# A nanobody at the loops of a Nostocales oxidoreductase

An arginine on a glycine-rich loop marks this site, offering a positive charge beside hydrophobic side chains and exposed backbone. The target is an SDR family NAD(P)-dependent oxidoreductase from Nostocales, possibly one domain of it, and the binder is a 113-residue nanobody. All structures and outcomes here come from computation, not measurement.

Target sequence: MESKTALVTGGNRGIGFAIAQGLLKEGYEVIISARSLEKAKQASEKLQTFGKVTHIELDISNDQSIDQAVETLNKSIDRLDVLINNAGIYPDHNVNILTISRDLLNSGVNTNTFGVIRMVQAFLPLLEKSQDARIINVSSGMGALDGLTTTAPSYCLSKLALNGATIMLAEALRSQRIAVNAMCPGWVKTDMGGESAPR

Starting binder: EVQLVESGGGVVQPGGSLRLSCVASRIIFGVYFMAWYRQTPGNQRDWLATIIDEEEINYADSVKGRFTVSRDNAKNTVYLQMNSLRPEDTALYYCRDGYTGYWGQGTLVTVSS

Structure prediction before any mutation:
């Protein structure tokens, strides 16, 4: 029985770590990433008791870092069966939409939205080698339309935009049979058929 | 559905302390960030603190040094320890689940001389 391979971005802590652990218990070989190689290494050492885990340094806000991660993984894996886009930032906890700077807005969308789009683009050749690849974008109910308030607009708008990007990616990848879904409890899933999220 | 239940509010004198609790009903508690907010009548909810994990906890300047957030994942509970309370801390206190975006019903804190 051939084991499946998963990449979990930001897998060194929080929900990314929990997802990585769950995938290991399901028999996946898991690669976790973090922006800090040391933190990625420490997390992979904790996860080793659950299965085969390795780690890489990856900053999804930086296209050169993404390209380097692809090069590194091409040397060690034949395909990618699951991509969990969990890495993200929350830069503006108490910042109001009427006062937030352009730079702070850019930082959220650059990582949480554009970084995820670039990750999918860069890893597509590895994903296409899987017979049933899946992409899961970790979002947040704080970014759902009915979750929006006046605060944290960089984070919240970036997660809203990620939900839109998830729909667009799902449509674009339907013919390759690569499923793309959001992980967002306040927002209904997008299925492979392109159905609208019910309310 | 996720439900968040705040408790521990009450009436306290200035300089006093209270510990608020937020109990979540979902089994994935402890793997996503939680936040505390407060609201006075006629105003928006003010962010107070976010706990992502033991290494990343953020506080609003107005409460830094006086309030402490912690969590007990075995009990699906997030705490807000409030020390050196002032009359301007009087508010309805809410927790928010960063995964769902849902709010609790709130627990009232009154600080009066």
């Amino acid at each position: 029985m051939e084991s499946k391979t998963a990449l979990v971005t930001g897998g060194n802590r929080g929900i990314g770590f929990a997802i990585a652990q769950g995938l290991l218990k399901e028999g996946y070989e898991v690669i976790i990433s973090a922006r800090s190689l040391e933190k990625a290494k420490q997390a992979s050492e904790k996860l080793q008791t659950f299965g085969k885990v390795t780690h890489i340094e990856l900053d999804i806000s930086n296209d050169q870092s993404i390209d380097q991660a692809v090069e590194t993984l091409n040397k060690s894996i034949d395909r990618l069966d699951v991509l969990i886009n969990n890495a993200g930032i929350y830069p503006d906890h108490n910042v109001n939409i009427l006062t937030i700077s352009r730079d702070l807005l850019n930082s959220g969308v650059n990582t949480n939205t554009f970084g995820v789009i670039r990750m999918v683009q860069a890893f597509l050749p590895l994903l296409e080698k899987s017979q049933d690849a899946r992409i899961i974008n970790v979002s947040s109910g704080m970014g759902a339309l009915d979750g929006l308030t006046t605060t944290a607009p960089s984070y919240c708008l970036s997660k809203l935009a990620l939900n839109g990007a998830t729909i667009m990616l799902a449509e674009a990848l339907r013919s390759q049979r690569i499923a793309v879904n959001a992980m967002c409890p306040g927002w209904v899933k997008t299925d492979m058929g392109g159905e609208s999220a019910p309310r | 559905e996720v439900q968040l239940v705040e408790s521990g509010g009450g009436v306290v004198q200035p300089g006093g302390s209270l510990r608020l609790s937020c109990v979540a009903s979902r089994i994935i508690f402890g793997v996503y960030f939680m936040a505390w907010y407060r609201q006075t009548p006629g105003n928006q909810r003010d962010w107070l603190a976010t706990i992502i994990d033991e290494e990343e906890i953020n506080y609003a300047d107005s409460v830094k040094g006086r309030f402490t957030v912690s969590r007990d994942n075995a009990k699906n509970t997030v705490y807000l320890q409030m020390n050196s309370l002032r009359p301007e801390d009087t508010a309805l206190y809410y927790c928010r689940d960063g995964y769902t975006g849902y709010w609790g019903q709130g627990t009232l804190v009154t600080v009066s001389s």

Numbering is sequential along each chain, with no antibody scheme. Substitutions are always the binder's, and each candidate is compared with the working design, the best so far.

## The binder loops around target R13 and I15

Carrying I52R/G101A, the binder is predicted to attach far less firmly. Originally, I52 in CDR2 grazes target R13, and G101 in CDR3 grazes target G141 and M142. The variant has no reliable placement, so contacts cannot explain the loss.

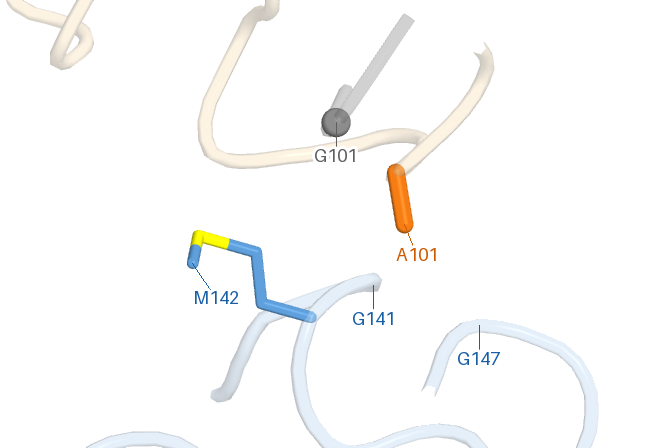
G101A near target G141, M142 and G147, with old side chains gray, new ones orange and target residues blue. These views use one predicted model apiece and draw its polar contacts as dashes; only those that persist from model to model count as bonds in the text.

Modelling estimates that Y32F/R96G greatly diminishes binding. Y32 in CDR1 lies against target I15, and R96 in CDR3 hydrogen-bonds to the backbone of target G147. Glycine cannot supply that side-chain bond, but the variant's position is uncertain and either substitution could be responsible.

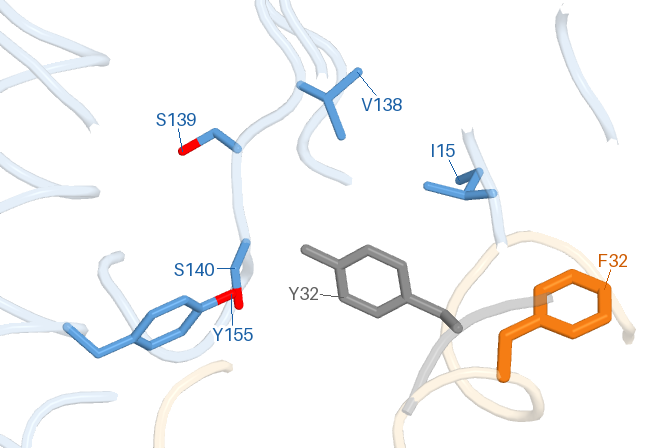
Y32F, overlaid on the earlier design's pose, with target I15, S140 and Y155.

Variant D53T/N58Y shows essentially no change in predicted affinity and is set aside. In CDR2, T53 still touches target R13 without the salt bridge, and Y58 touches target H93 without the hydrogen bond. New CDR1 contacts with target G14, I19 and W187 may compensate.

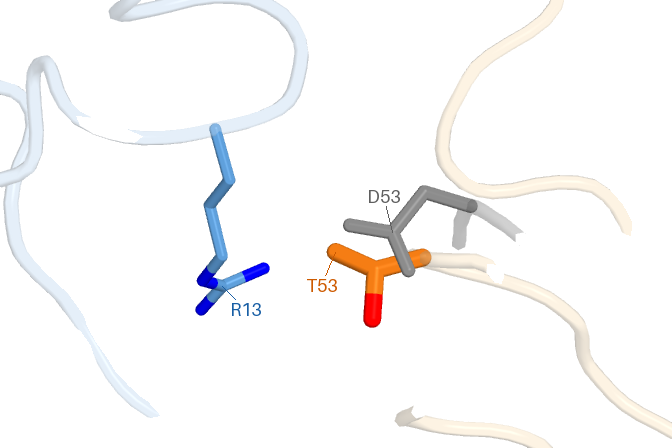
D53T beside target R13.

The Y32G/T100E change decreases computed affinity. It removes the ring resting on target I15 and adds a charge to CDR3 where T100 skims target G141, M142, P185 and G186. Both could be costly, though no dependable complex emerges.

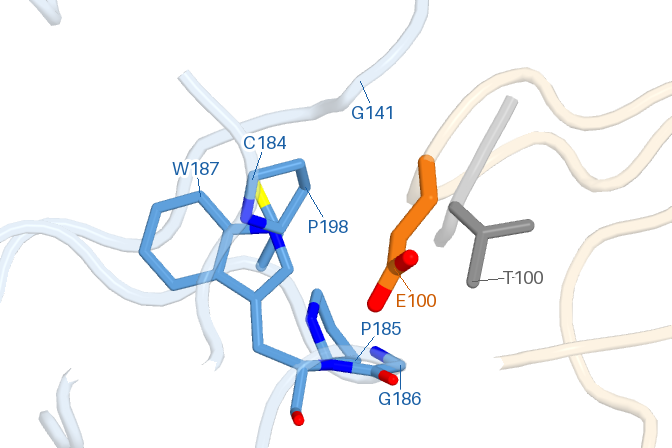
T100E with target G141, P185 and G186.

For V31A/F33W, predicted affinity falls. In CDR1, V31 meets target I15, while F33 sits against target Y90, M142 and Y155. Alanine may be too short or tryptophan too bulky; the variant's geometry is unresolved.

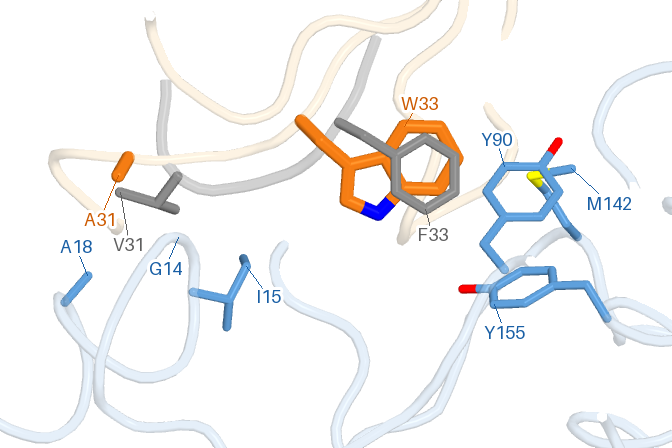
V31A/F33W with target I15, Y90, M142 and Y155.

For I52W/Y99R, the prediction is a large loss of affinity. I52 only brushes target R13, but Y99 in CDR3 covers target I15 and P185 and pairs backbones with target G141. Arginine seems ill suited to that nonpolar surface, although tryptophan may also interfere and the variant cannot be placed with confidence.

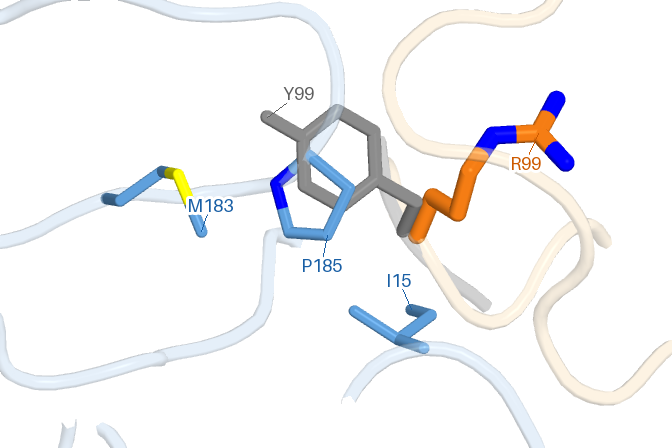
Y99R with target I15, M183 and P185.

## The patch around target Y90 and M142

With I52R/G98L, the binder is expected to attach more firmly, and this becomes the working design. R52 reaches target I89. In CDR3, L98 keeps glycine's backbone hydrogen bond to target S140 and adds contact with target Y90 and M142. Covering these side chains plausibly helps offset the lost bond from binder R96 to target G147.

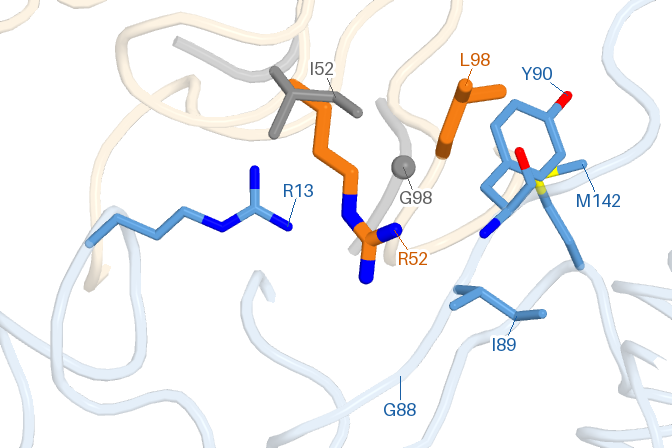
G98L/I52R with target R13, I89, Y90 and M142.

The model estimates that V31P/G101A boosts binding, and both are kept. Neither valine nor proline at 31 engages the target steadily, whereas A101 settles against target G141 and M142, which glycine hardly reached. Its methyl group may fill a small gap. I52R and G101A, unfavorable together in the starting binder, now coexist, so context evidently matters.

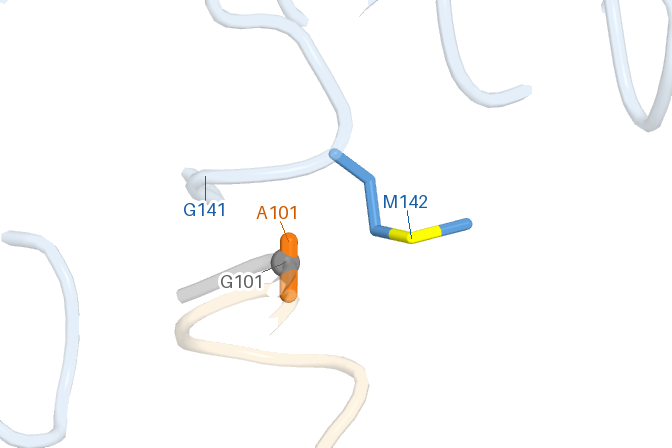
G101A beside target G141 and M142.

Variant I28P/E55D/L98I/Y102M brings a predicted gain in affinity and becomes the working design. In CDR1, P28 rests on target G186, where isoleucine only skirted target W187 and V188. In CDR2, position 55 moves its salt bridge from target K39 to R13. I98 retains leucine's contacts and adds target Y155, while position 102 stays clear of the interface. No single substitution can take the credit.

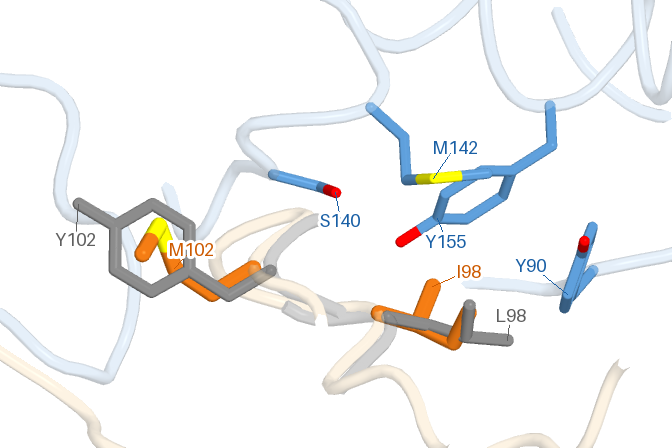
L98I/Y102M with target Y90, S140, M142 and Y155.

## The target's I15 helix and the surface by Y155

The F29Y/A101L change sharply decreases modelled affinity. F29 in CDR1 lies along target I15, A18 and I19; tyrosine keeps I15 but trades the others for target P185. L101 retains alanine's partners, yet binder I98 loses target Y155. A hydroxyl may disfavor the nonpolar helix face, or leucine may crowd CDR3.

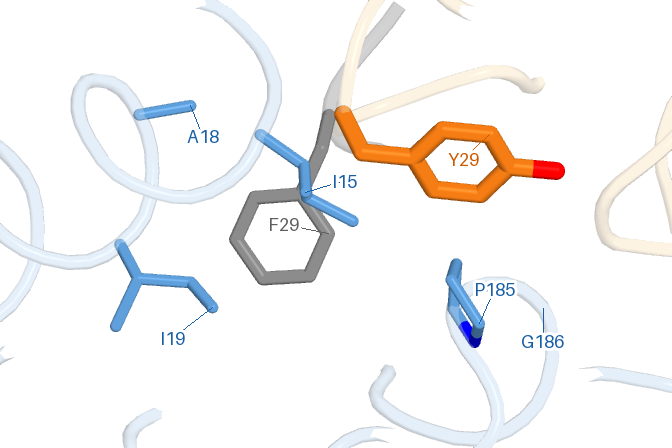
F29Y with target I15, A18, I19 and P185.

For D53S/D55Y/I98H/T100S, computed affinity falls. Both aspartates' salt bridges to target R13 disappear, and binder R52 sits close to that like charge. H98 keeps target S140 and M142 but loses Y90 and Y155, while S100 still touches target G186. Poorer charge pairing and reduced packing are both plausible causes.

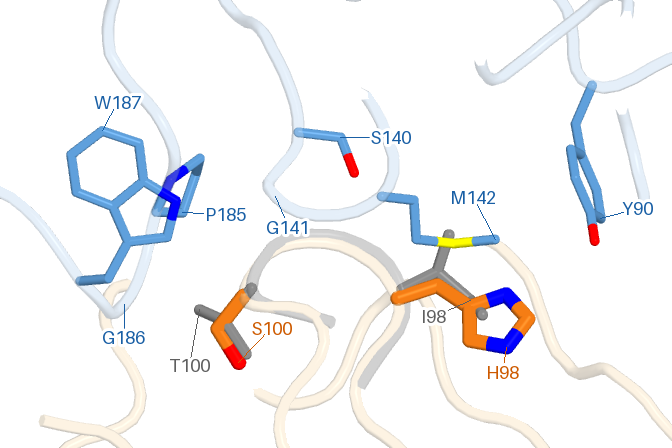
I98H/T100S with target Y90, S140, M142 and G186.

R26W/F33Y/T50I/R52H gives a large predicted loss of affinity. In CDR1, W26 gives up a faint contact with target G186, and Y33 keeps target Y90 but loses Y155. In CDR2, I50 preserves packing but cannot hydrogen-bond to target H93, and H52 loses arginine's bond to the backbone of target G88. Binder N58 also loses its bond to target H93, suggesting a disrupted polar network.

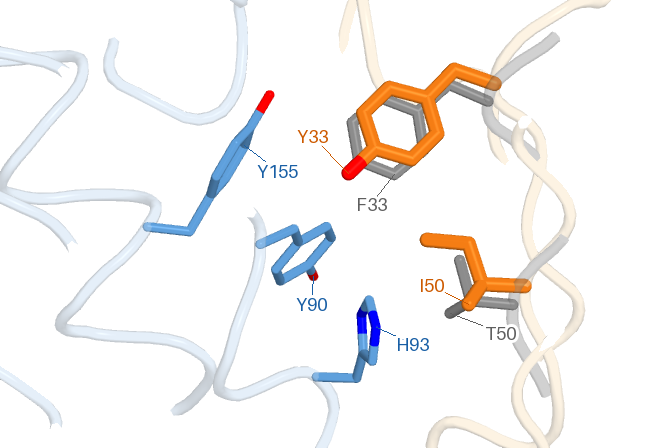
T50I/F33Y with target Y90, H93 and Y155.

## The target loop around G186

Carrying P28T/R96G, the binder is predicted to hold less firmly. T28 leaves target G186 to touch target K189 and hydrogen-bond to the backbone of target W187. G96 loses arginine's contact with target M142. The new bond apparently does not repay the lost packing or the added flexibility.

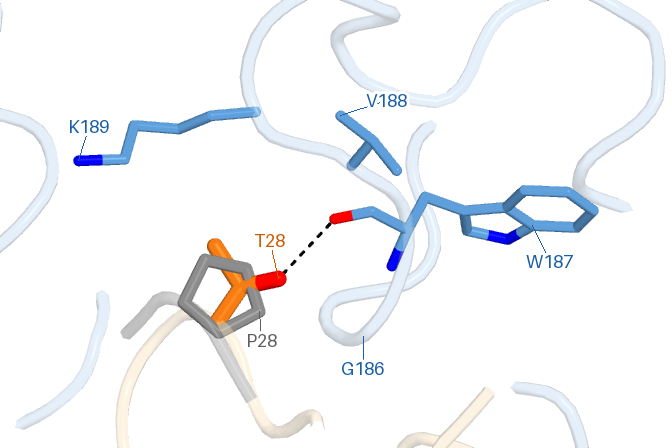
P28T with target G186, W187 and K189.

Modelling indicates that P28T/T100F diminishes binding. Here T28 merely grazes target K189, and position 100 shifts from target G186 to P185, so both positions leave G186. Two losses with P28T suggest that proline is useful, although neither isolates it.

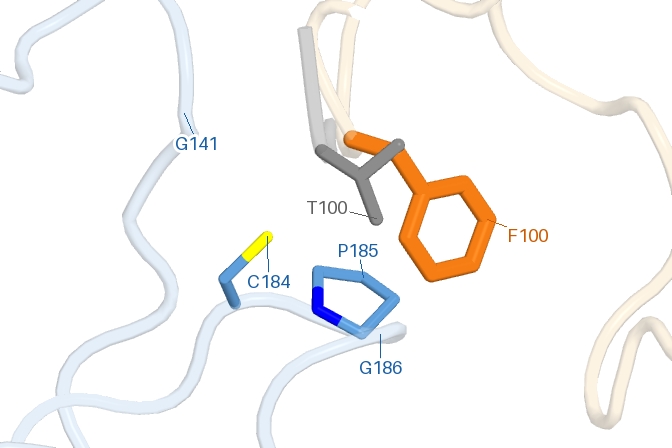
T100F with target G141, P185 and G186.

## The aromatic patch and the acidic edge of CDR2

Variant F33P/E56D shows a large loss in predicted affinity. D56 preserves the salt bridge to target R13, but P33 abandons target Y90 and Y155, and binder T50 also loses target Y90. The missing ring is the likelier cause, though proline may also distort CDR1.

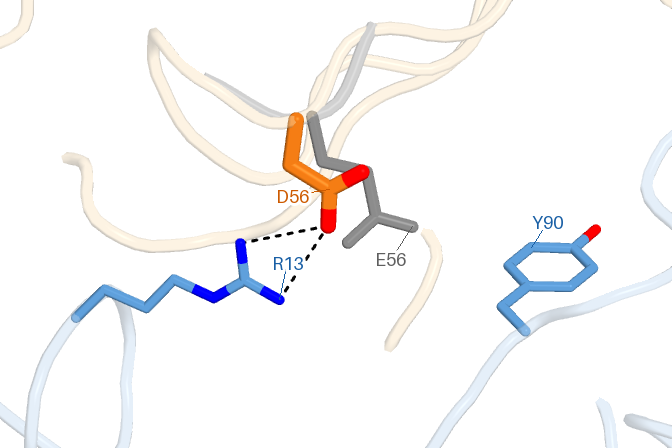
E56D with target R13 and Y90.

The E54D/I98L change greatly decreases computed affinity. In CDR2, D54 exchanges a hydrogen bond to the backbone of target G14 for a salt bridge to target R13, while binder E56 loses its own bridge and binder R52 its bond to target G88. L98 no longer reaches target Y155. Side-chain length and branching appear to matter even when the chemistry is conserved.

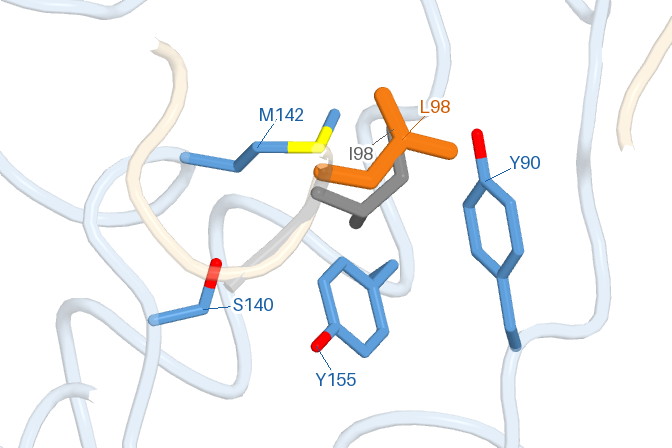
I98L with target Y90, S140, M142 and Y155.

## What the target asks of a binder

The best design overall carries I28P/V31P/I52R/E55D/G98I/G101A/Y102M. It has a confidently modelled interface and is predicted to bind far better than the start.

Final binder: EVQLVESGGGVVQPGGSLRLSCVASRIPFGPYFMAWYRQTPGNQRDWLATIRDEDEINYADSVKGRFTVSRDNAKNTVYLQMNSLRPEDTALYYCRDIYTAMWGQGTLVTVSS

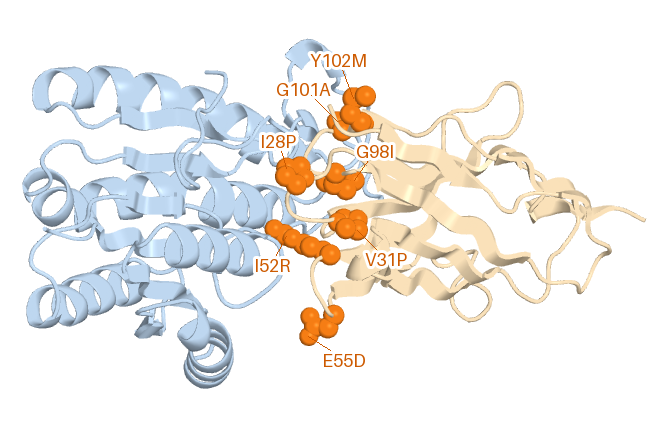
The final complex, with the target pale blue, the binder pale orange and side chains that differ from the start as orange spheres.

Since substitutions come in groups, individual preferences are inferences. The predictions favor a hydrophobic center: binder F33 and I98 against target Y90 and Y155, with I98 and a small A101 at target M142. Binder F29 covers the target's I15 helix, Y99 spans target I15 and P185, and compact P28 and T100 meet target G186.

Around this center, the predictions favor acidic side chains at binder positions 53 to 56 facing target R13, with E54 long enough to reach the backbone of target G14. Binder R52 bonds to the backbone of target G88, and T50 and N58 supply hydrogen bonds to target H93 beside framework W47.

They disfavor combinations that replace F33 or I98, strip the side chain from R96, remove several acids near target R13, or put bulky residues at binder positions 100 and 101.